# Designing a minibinder against an F-box protein

The target is the Brassiceae F-box protein At5g65850-like, possibly just one domain of it.

Target sequence: MSTETTVLVCFDVRSEKFSFVKVKTFVIEGTMINYNGKLGFLRAGKSTCAYRSSRIVNLLVLEDIDKQGWSERTFVLPALWEDIVGSAMLGFVGMTRTNEIVMRQVSIEPIPLCLFYFNTERNTVVRVAVEGMDVSEYDSVHIFLDHVENVELM

Starting binder sequence: SNPRIPFVIQGDKAFLLREGLPPLPVDVTLKPSDSLLQKALKVLKEIFKNGLTNIPFDFDKFEKKVNQ

The two are predicted to dock like this:
């Protein structure tokens, strides 16, 4: 089993020098996301997936690339989380600019396929069915969501 | 402020960090035998060769310096 190392590299254009920073081990175990233009990682406690038994979501963010400073934020999942998620296994998709963590069913069953939005400011979770979409479209939801948000940034 | 190009190397994969946009996969071949510096050079070359950044830089001139 190969050991995967994550290294942040910064090339300084003026000095023509590289800087290298090894990333903390626990960051490797998360889903890489864009957090408001910064490198972030999401995980549910010690898992890369969220389940009904999950209690927290961790967000690791590279806050200061010059100092190579990281922050960790922990969000407690809401009281109704178990009821909303049920038996689903959820993968992280990303985070919206309105600080919603987006998750999707890892399995194509049960139908309907759903996205789950965890609003970290209001501490709410909403399940949204994705009707009329086949498996290939569901797997590419992250790309579609990012495209819509980028257009709205105009 | 000094223009900088941040990216991440994770195993045989690399991602360009972009302000206000998702991390962008960089299409490079990174071998286990490559040193970290060799990997970084390959990634940087791909970033400039394919115009993945708007930062002006003469990569060909830089590459010649590195290979001296």
């Amino acid at each position: 089993m190969s050991t995967e190392t994550t290294v942040l590299v910064c090339f300084d254009v003026r000095s023509e020098k590289f800087s290298f920073v090894k990333v903390k081990t626990f960051v490797i175990e998360g889903t890489m996301i864009n957090y408001n233009g910064k490198l972030g990682f999401l995980r549910a406690g010690k898992s890369t997936c969220a389940y009904r038994s999950s209690r927290i979501v961790n967000l690791l963010v590279l806050e200061d690339i010059d100092k190579q400073g990281w922050s960790e934020r922990t969000f407690v999942l809401p009281a109704l989380w178990e009821d909303i998620v049920g038996s689903a296994m959820l993968g992280f998709v990303g985070m919206t600019r309105t600080n919603e963590i987006v998750m999707r069913q890892v399995s194509i069953e049960p139908i309907p396929l759903c996205l789950f939005y965890f609003n970290t400011e209001r501490n709410t979770v909403v399940r949204v069915a994705v009707e009329g979409m086949d498996v290939s479209e569901y797997d590419s939801v992250h790309i579609f969501l990012d495209h819509v948000e980028n257009v709205e940034l105009m | 402020s000094n223009p900088r190009i941040p990216f991440v190397i994770q195993g045989d994969k690399a991602f360009l960090l972009r302000e206000g946009l998702p991390p962008l996969p960089v299409d490079v071949t990174l071998k286990p035998s490559d040193s970290l510096l060799q990997k970084a050079l390959k990634v940087l070359k791909e970033i400039f060769k394919n115009g993945l950044t708007n930062i002006p830089f003469d990569f060909d001139k830089f590459e010649k310096k590195v290979n001296q």

All structures and binding outcomes here are computer predictions, not measurements.

## Design 1: I9L and G20S

Problem: Do I9L and G20S sacrifice predicted binding strength?

Solution: Yes, a great deal. In the starting binder, I9 sits on the first strand, making a backbone hydrogen bond with target V7 and packing against V9. Loop residue G20 only grazes the target. The variant has no reliable pose, so the cause is unclear. The starting binder remains the working design.

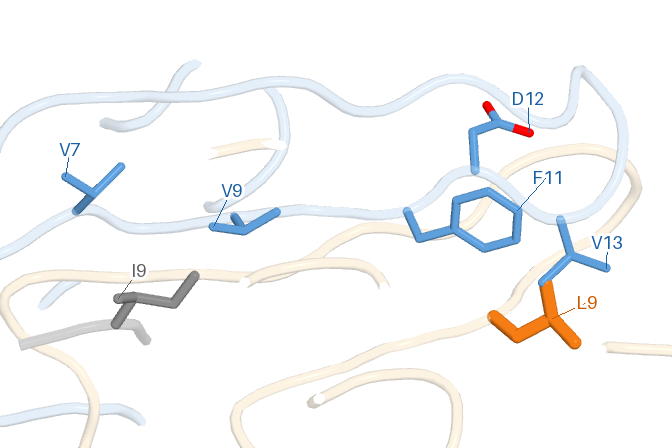
I9L overlaid on the earlier pose near target V7 and V9, with the old side chain gray, the new one orange and target residues blue. Dashes in these pictures mark polar contacts in a single prediction; the text follows the consensus of the predictions, so the two can differ.

## Design 2: N2Q, R4S and P22L

Problem: Do N2Q, R4S and P22L hurt modelled binding?

Solution: No, it is essentially unchanged. The binder gives up N2's hydrogen bond to target D12 and R4's salt bridge to D66, while L22 adds contact with target H142. Those polar links may be dispensable, or the new packing may offset their loss. The working design stands.

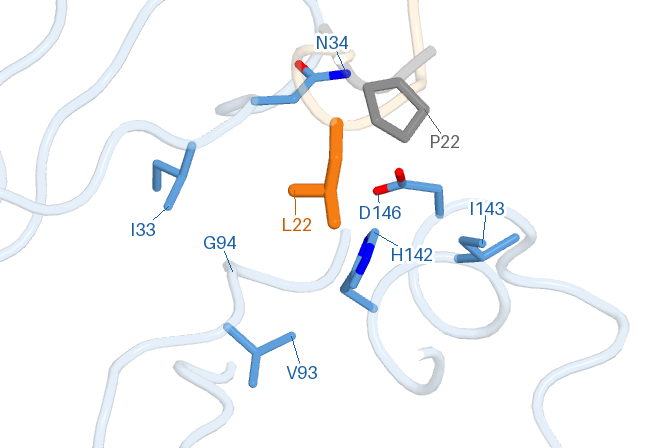
P22L with target H142 and D146.

## Design 3: N2S, P3R and P22K

Problem: Is the N2S, P3R, P22K variant predicted to be the better binder?

Solution: No, it is predicted to be comparable. Binder S2 and K22 make no lasting contact, suggesting that these loop positions contribute little. R3 keeps the backbone hydrogen bond to target V13, though its positive charge lies near target R14. None of these substitutions is kept.

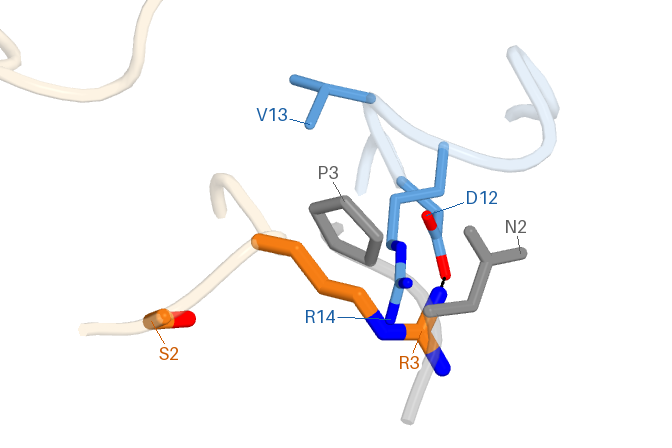
P3R and N2S beside target D12, V13 and R14.

## Design 4: N2E, P6I and E19Q

Problem: If we swap in N2E, P6I and E19Q, does the modelled binder hold on any differently?

Solution: Not really. Binder E2 brings a negative charge near target D12, and strand position 6 trades target I65 for L8 and C10. Q19 scarcely reaches the target, and binder F7 loses contact with target F18. Gains and losses may cancel, and the working design is unchanged.

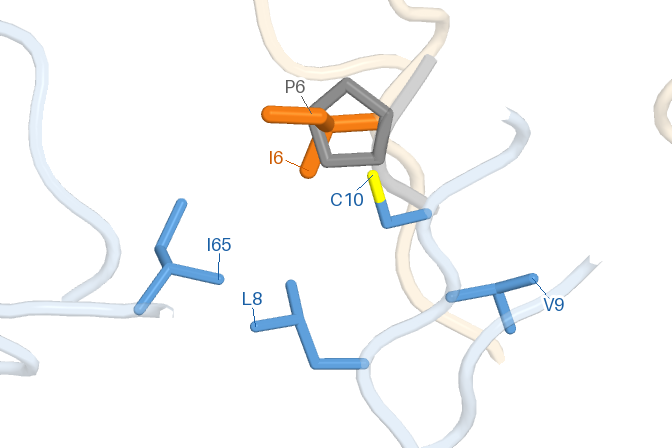
P6I with target L8, C10 and I65.

## Design 5: P23M

Problem: Can you say whether P23M raises predicted binding?

Solution: It does. Binder M23 lies against target M32, I33 and N34, just as the proline did, and binder L17 gains contact with N34. Methionine's flexible, nonpolar chain may fit this surface better, or removing proline may relax the loop. P23M enters the working design.

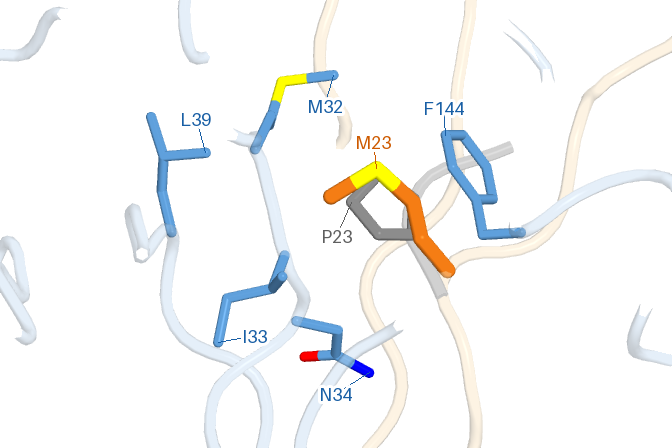
P23M against target M32, I33 and N34.

## Design 6: P3Y and V8E

Problem: Do P3Y and V8E sacrifice predicted binding strength?

Solution: No, strength improves. Binder Y3 keeps the backbone bond to target V13 and packs against D12 and R14, plausibly because an aromatic ring suits arginine's flat, charged end. Strand position 8 moves from target M32 to T6 and L8. The pose also shifts, bringing binder L17 onto target F41. Both substitutions are kept, though their separate shares are unknown.

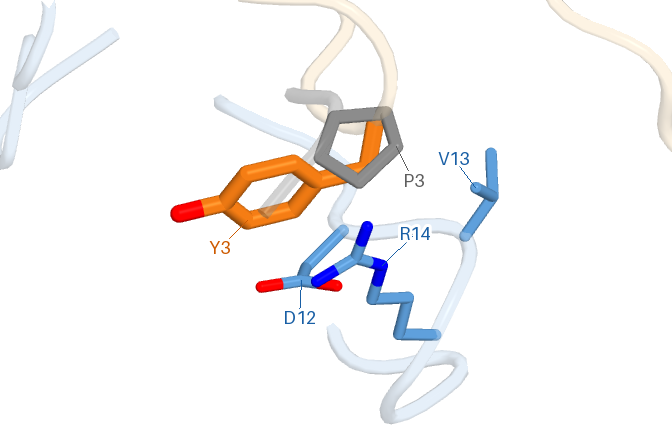
P3Y near target D12, V13 and R14, with the old binder overlaid on the new pose.

## Design 7: F7L

Problem: Does F7L hurt modelled binding?

Solution: Yes, it does. Binder L7 retains the backbone bond and packing with target V9 but no longer reaches F18. The shorter side chain probably fills this hydrophobic patch less well, although design 4 lost the same contact without a net cost. The working design keeps F7.

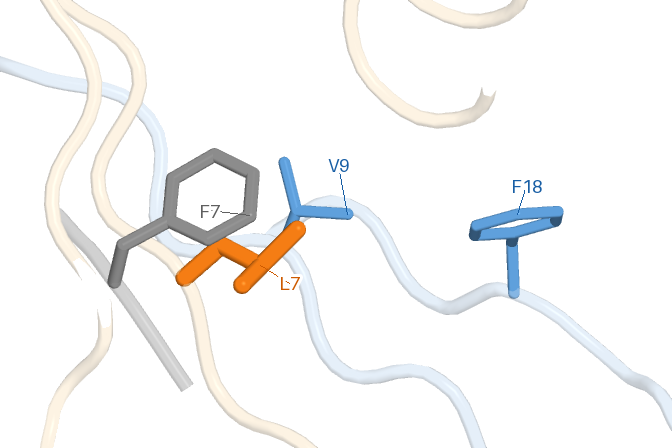
F7L beside target V9 and F18.

## Design 8: Y3R, P6V and E8V

Problem: Is the Y3R, P6V, E8V variant predicted to be the better binder?

Solution: No, it is predicted to be worse. Binder R3 loses tyrosine's packing against target D12 and sits near the like-charged R14. V6 leaves target M32, V8 turns from target T6 and L8 toward M32 and L39, and the pose shifts. Since design 3 tolerated R3, repulsion alone is a doubtful explanation. The working design stands.

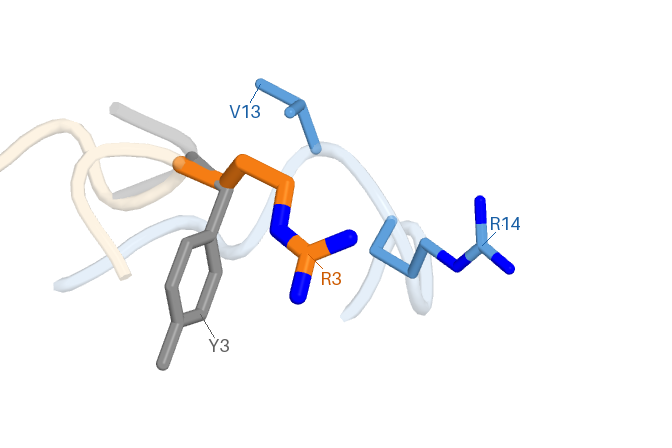
Y3R near target V13 and R14, with the old binder overlaid on the new pose.

## Design 9: Y3N, E8V and L52K

Problem: With Y3N, E8V and L52K swapped in, does the modelled binder hold on any differently?

Solution: Yes, its hold weakens. Binder N3 gains a hydrogen bond to target D12, and position 52 stays off the interface. V8 again turns toward target M32, and the shifted pose breaks binder G20's backbone bond to M32. Designs 8 and 9 both remove Y3 and E8, which suggests that at least one matters. The working design retains both.

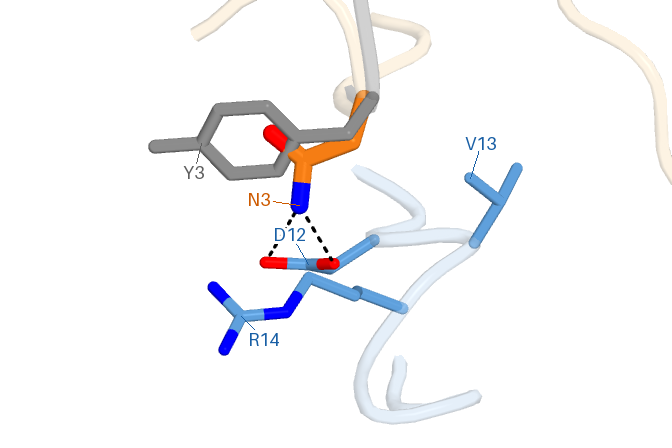
Y3N near target D12, V13 and R14, with the old binder overlaid on the new pose.

## Design 10: R4L, F7M and I9W

Problem: Can you say whether R4L, F7M and I9W raise predicted binding?

Solution: They do. Binder L4 gives up a salt bridge to target D12 but packs against the nonpolar L39 and I65. M7 still reaches both target V9 and F18. W9 stays against target V9 without the backbone bond to V7, and binder E8 gains a hydrogen bond to target T6. Better hydrophobic packing is a plausible cause, though no substitution is isolated. All three join the working design.

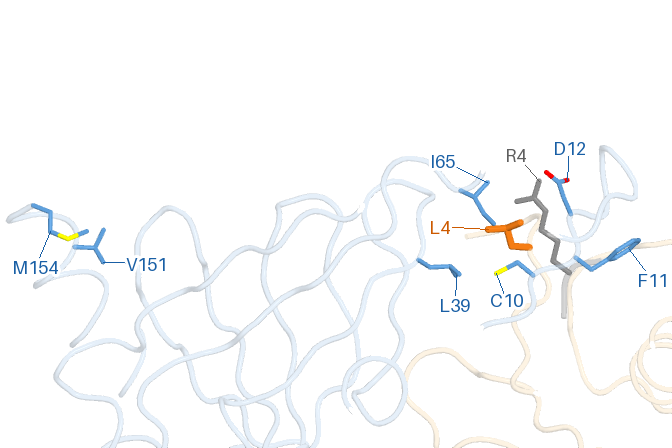
R4L with target D12, L39 and I65.

## Design 11: L17I

Problem: Does L17I sacrifice predicted binding strength?

Solution: Yes, severely. Binder L17 reaches from a loop to target I28, M32 and F41. Isoleucine misses F41, and binder M7 also loses target F18. Isoleucine is the same size as leucine but branches closer to the backbone, so shape appears to matter here. The working design keeps L17.

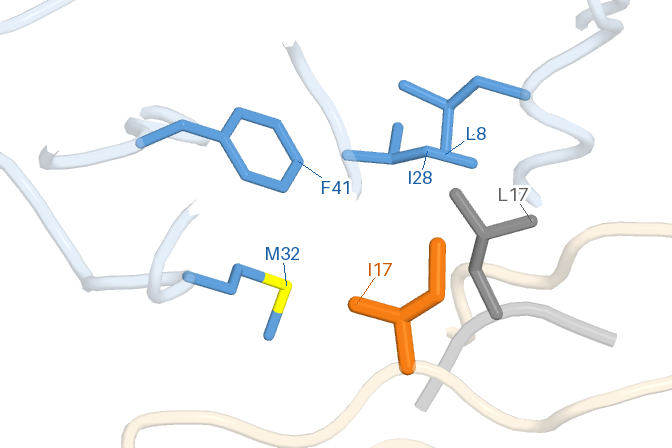
L17I among target I28, M32 and F41.

## Design 12: F57A and K65I

Problem: Do F57A and K65I hurt modelled binding?

Solution: Yes, badly. Binder loop residue F57 covers target F11, V13 and E16, whereas alanine just brushes V13. On the binder's second helix, I65 cannot form lysine's salt bridge to target E16, and F62 loses its contacts too. Lost aromatic packing and lost charge pairing could both contribute. Neither substitution is kept.

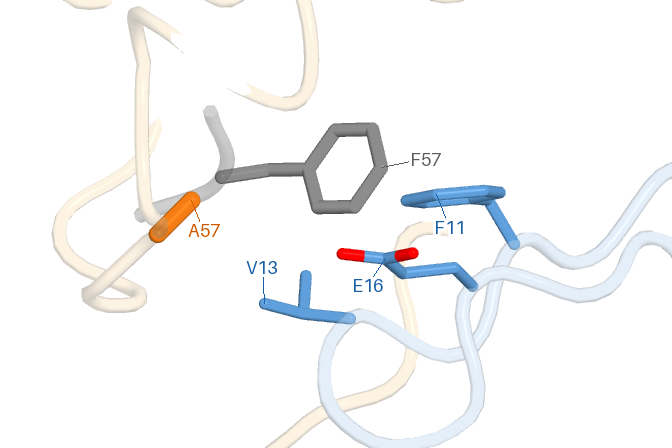
F57A beside target F11, V13 and E16.

## Design 13: S1L, M7F and E19P

Problem: Is the S1L, M7F, E19P variant predicted to be the better binder?

Solution: No, it is predicted to be comparable. Binder L1 settles against target N34, L39 and their neighbours, while P19 trades target I33 and N34 for M32 and M154. F7 makes the same contacts as M7, suggesting that either fits. The extra packing brings no clear gain, and the working design stands.

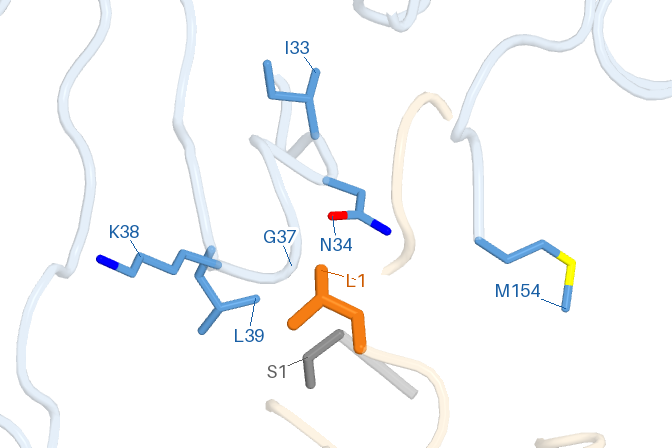
S1L with target N34, G37, K38, L39 and M154.

## Design 14: P6V, R18Y and E19D

Problem: If we swap in P6V, R18Y and E19D, does the modelled binder hold on any differently?

Solution: Yes, it loses much of its hold. Binder V6 leaves target M32 for L8 and C10, and binder L4 loses target L39. Y18 makes no lasting contact, and the shorter D19 largely withdraws from target I33 and N34. Looser packing around target residues 32–34 may be responsible. The working design is unchanged.

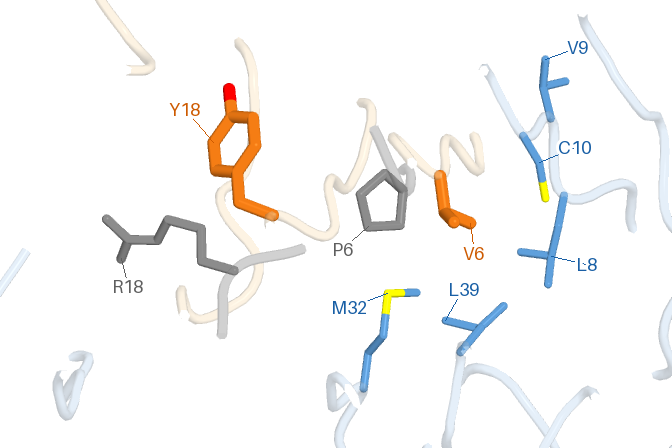
P6V and R18Y, with target L8, C10, M32 and L39 drawn and the old binder overlaid on the new pose.

## Design 15: L4K, M23Q and A40I

Problem: Can you say whether L4K, M23Q and A40I raise predicted binding?

Solution: They don't; they lower it sharply. In the working design, L4 touches target L39 and I65, M23 now touches target I28, and helix residue A40 lies against target F18. Polar replacements may suit the first two sites poorly, and isoleucine may crowd the third. Without a dependable pose, these remain guesses. None of the three is kept.

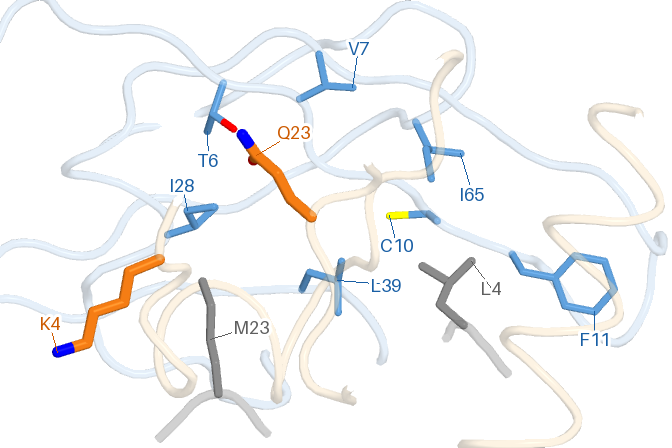
L4K and M23Q overlaid on the earlier pose near target I28, L39 and I65.

## Design 16: E19M and F57M

Problem: Do E19M and F57M sacrifice predicted binding strength?

Solution: Yes, strength falls. Binder M19 adds contact with target M32, and M57 touches the same residues as F57, though binder M7 loses target F18. The contacts do not clearly explain the drop, but a flat ring may cover target F11 and V13 better than methionine does. Neither substitution is kept.

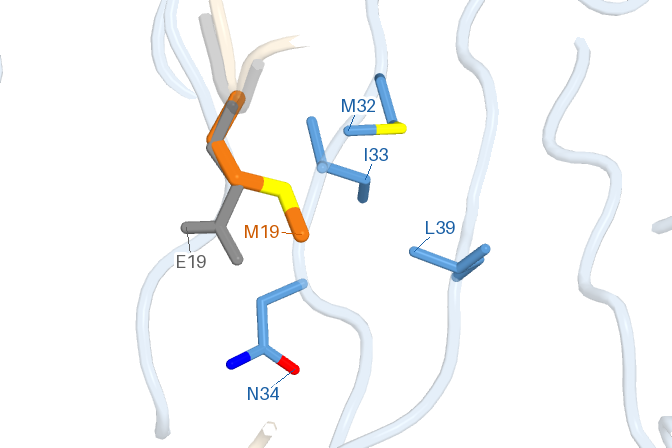
E19M beside target M32, I33 and N34.

## The final design

Design 10 is the best overall, with a confidently modelled interface and much stronger predicted binding than the start. It carries P3Y, R4L, F7M, V8E, I9W and P23M.

Final binder sequence: SNYLIPMEWQGDKAFLLREGLPMLPVDVTLKPSDSLLQKALKVLKEIFKNGLTNIPFDFDKFEKKVNQ

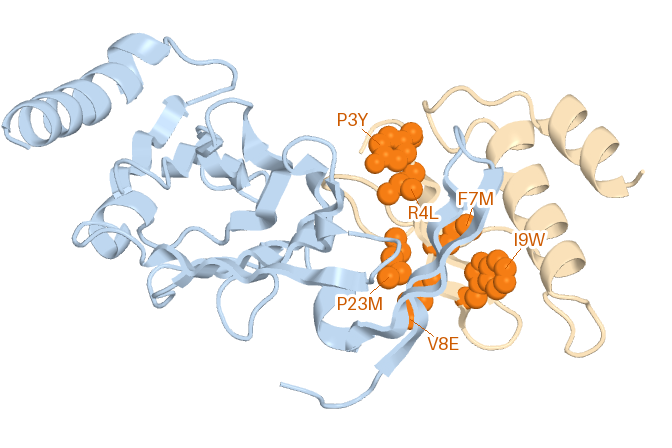
The final complex, with the target pale blue, the binder pale orange and the substituted side chains as orange spheres.

## What this target wants

The predictions favor a binder that pairs with the target's strand, with backbone hydrogen bonds from positions 3, 5 and 7 to target V13, F11 and V9. Along this stretch, they favor methionine or phenylalanine at 7 to reach target F18. Y3 with E8, and L4 with W9, are also favored, although each is supported only in combination.

In the binder's loop, the predictions favor leucine at 17 for target I28, M32 and F41, and methionine at 23 near target I28. Binder A40, L44, F57 and F62 supply nonpolar cover for target F11, V13 and F18, while K65 supplies a positive partner for target E16. Positions 1, 2 and 22 appear forgiving.

The clearest substitutions to avoid are L17I and F7L, each unfavorable alone. With less certainty, the predictions also argue against losing the ring at 57, placing valine at 6, or making positions 4 and 23 polar together.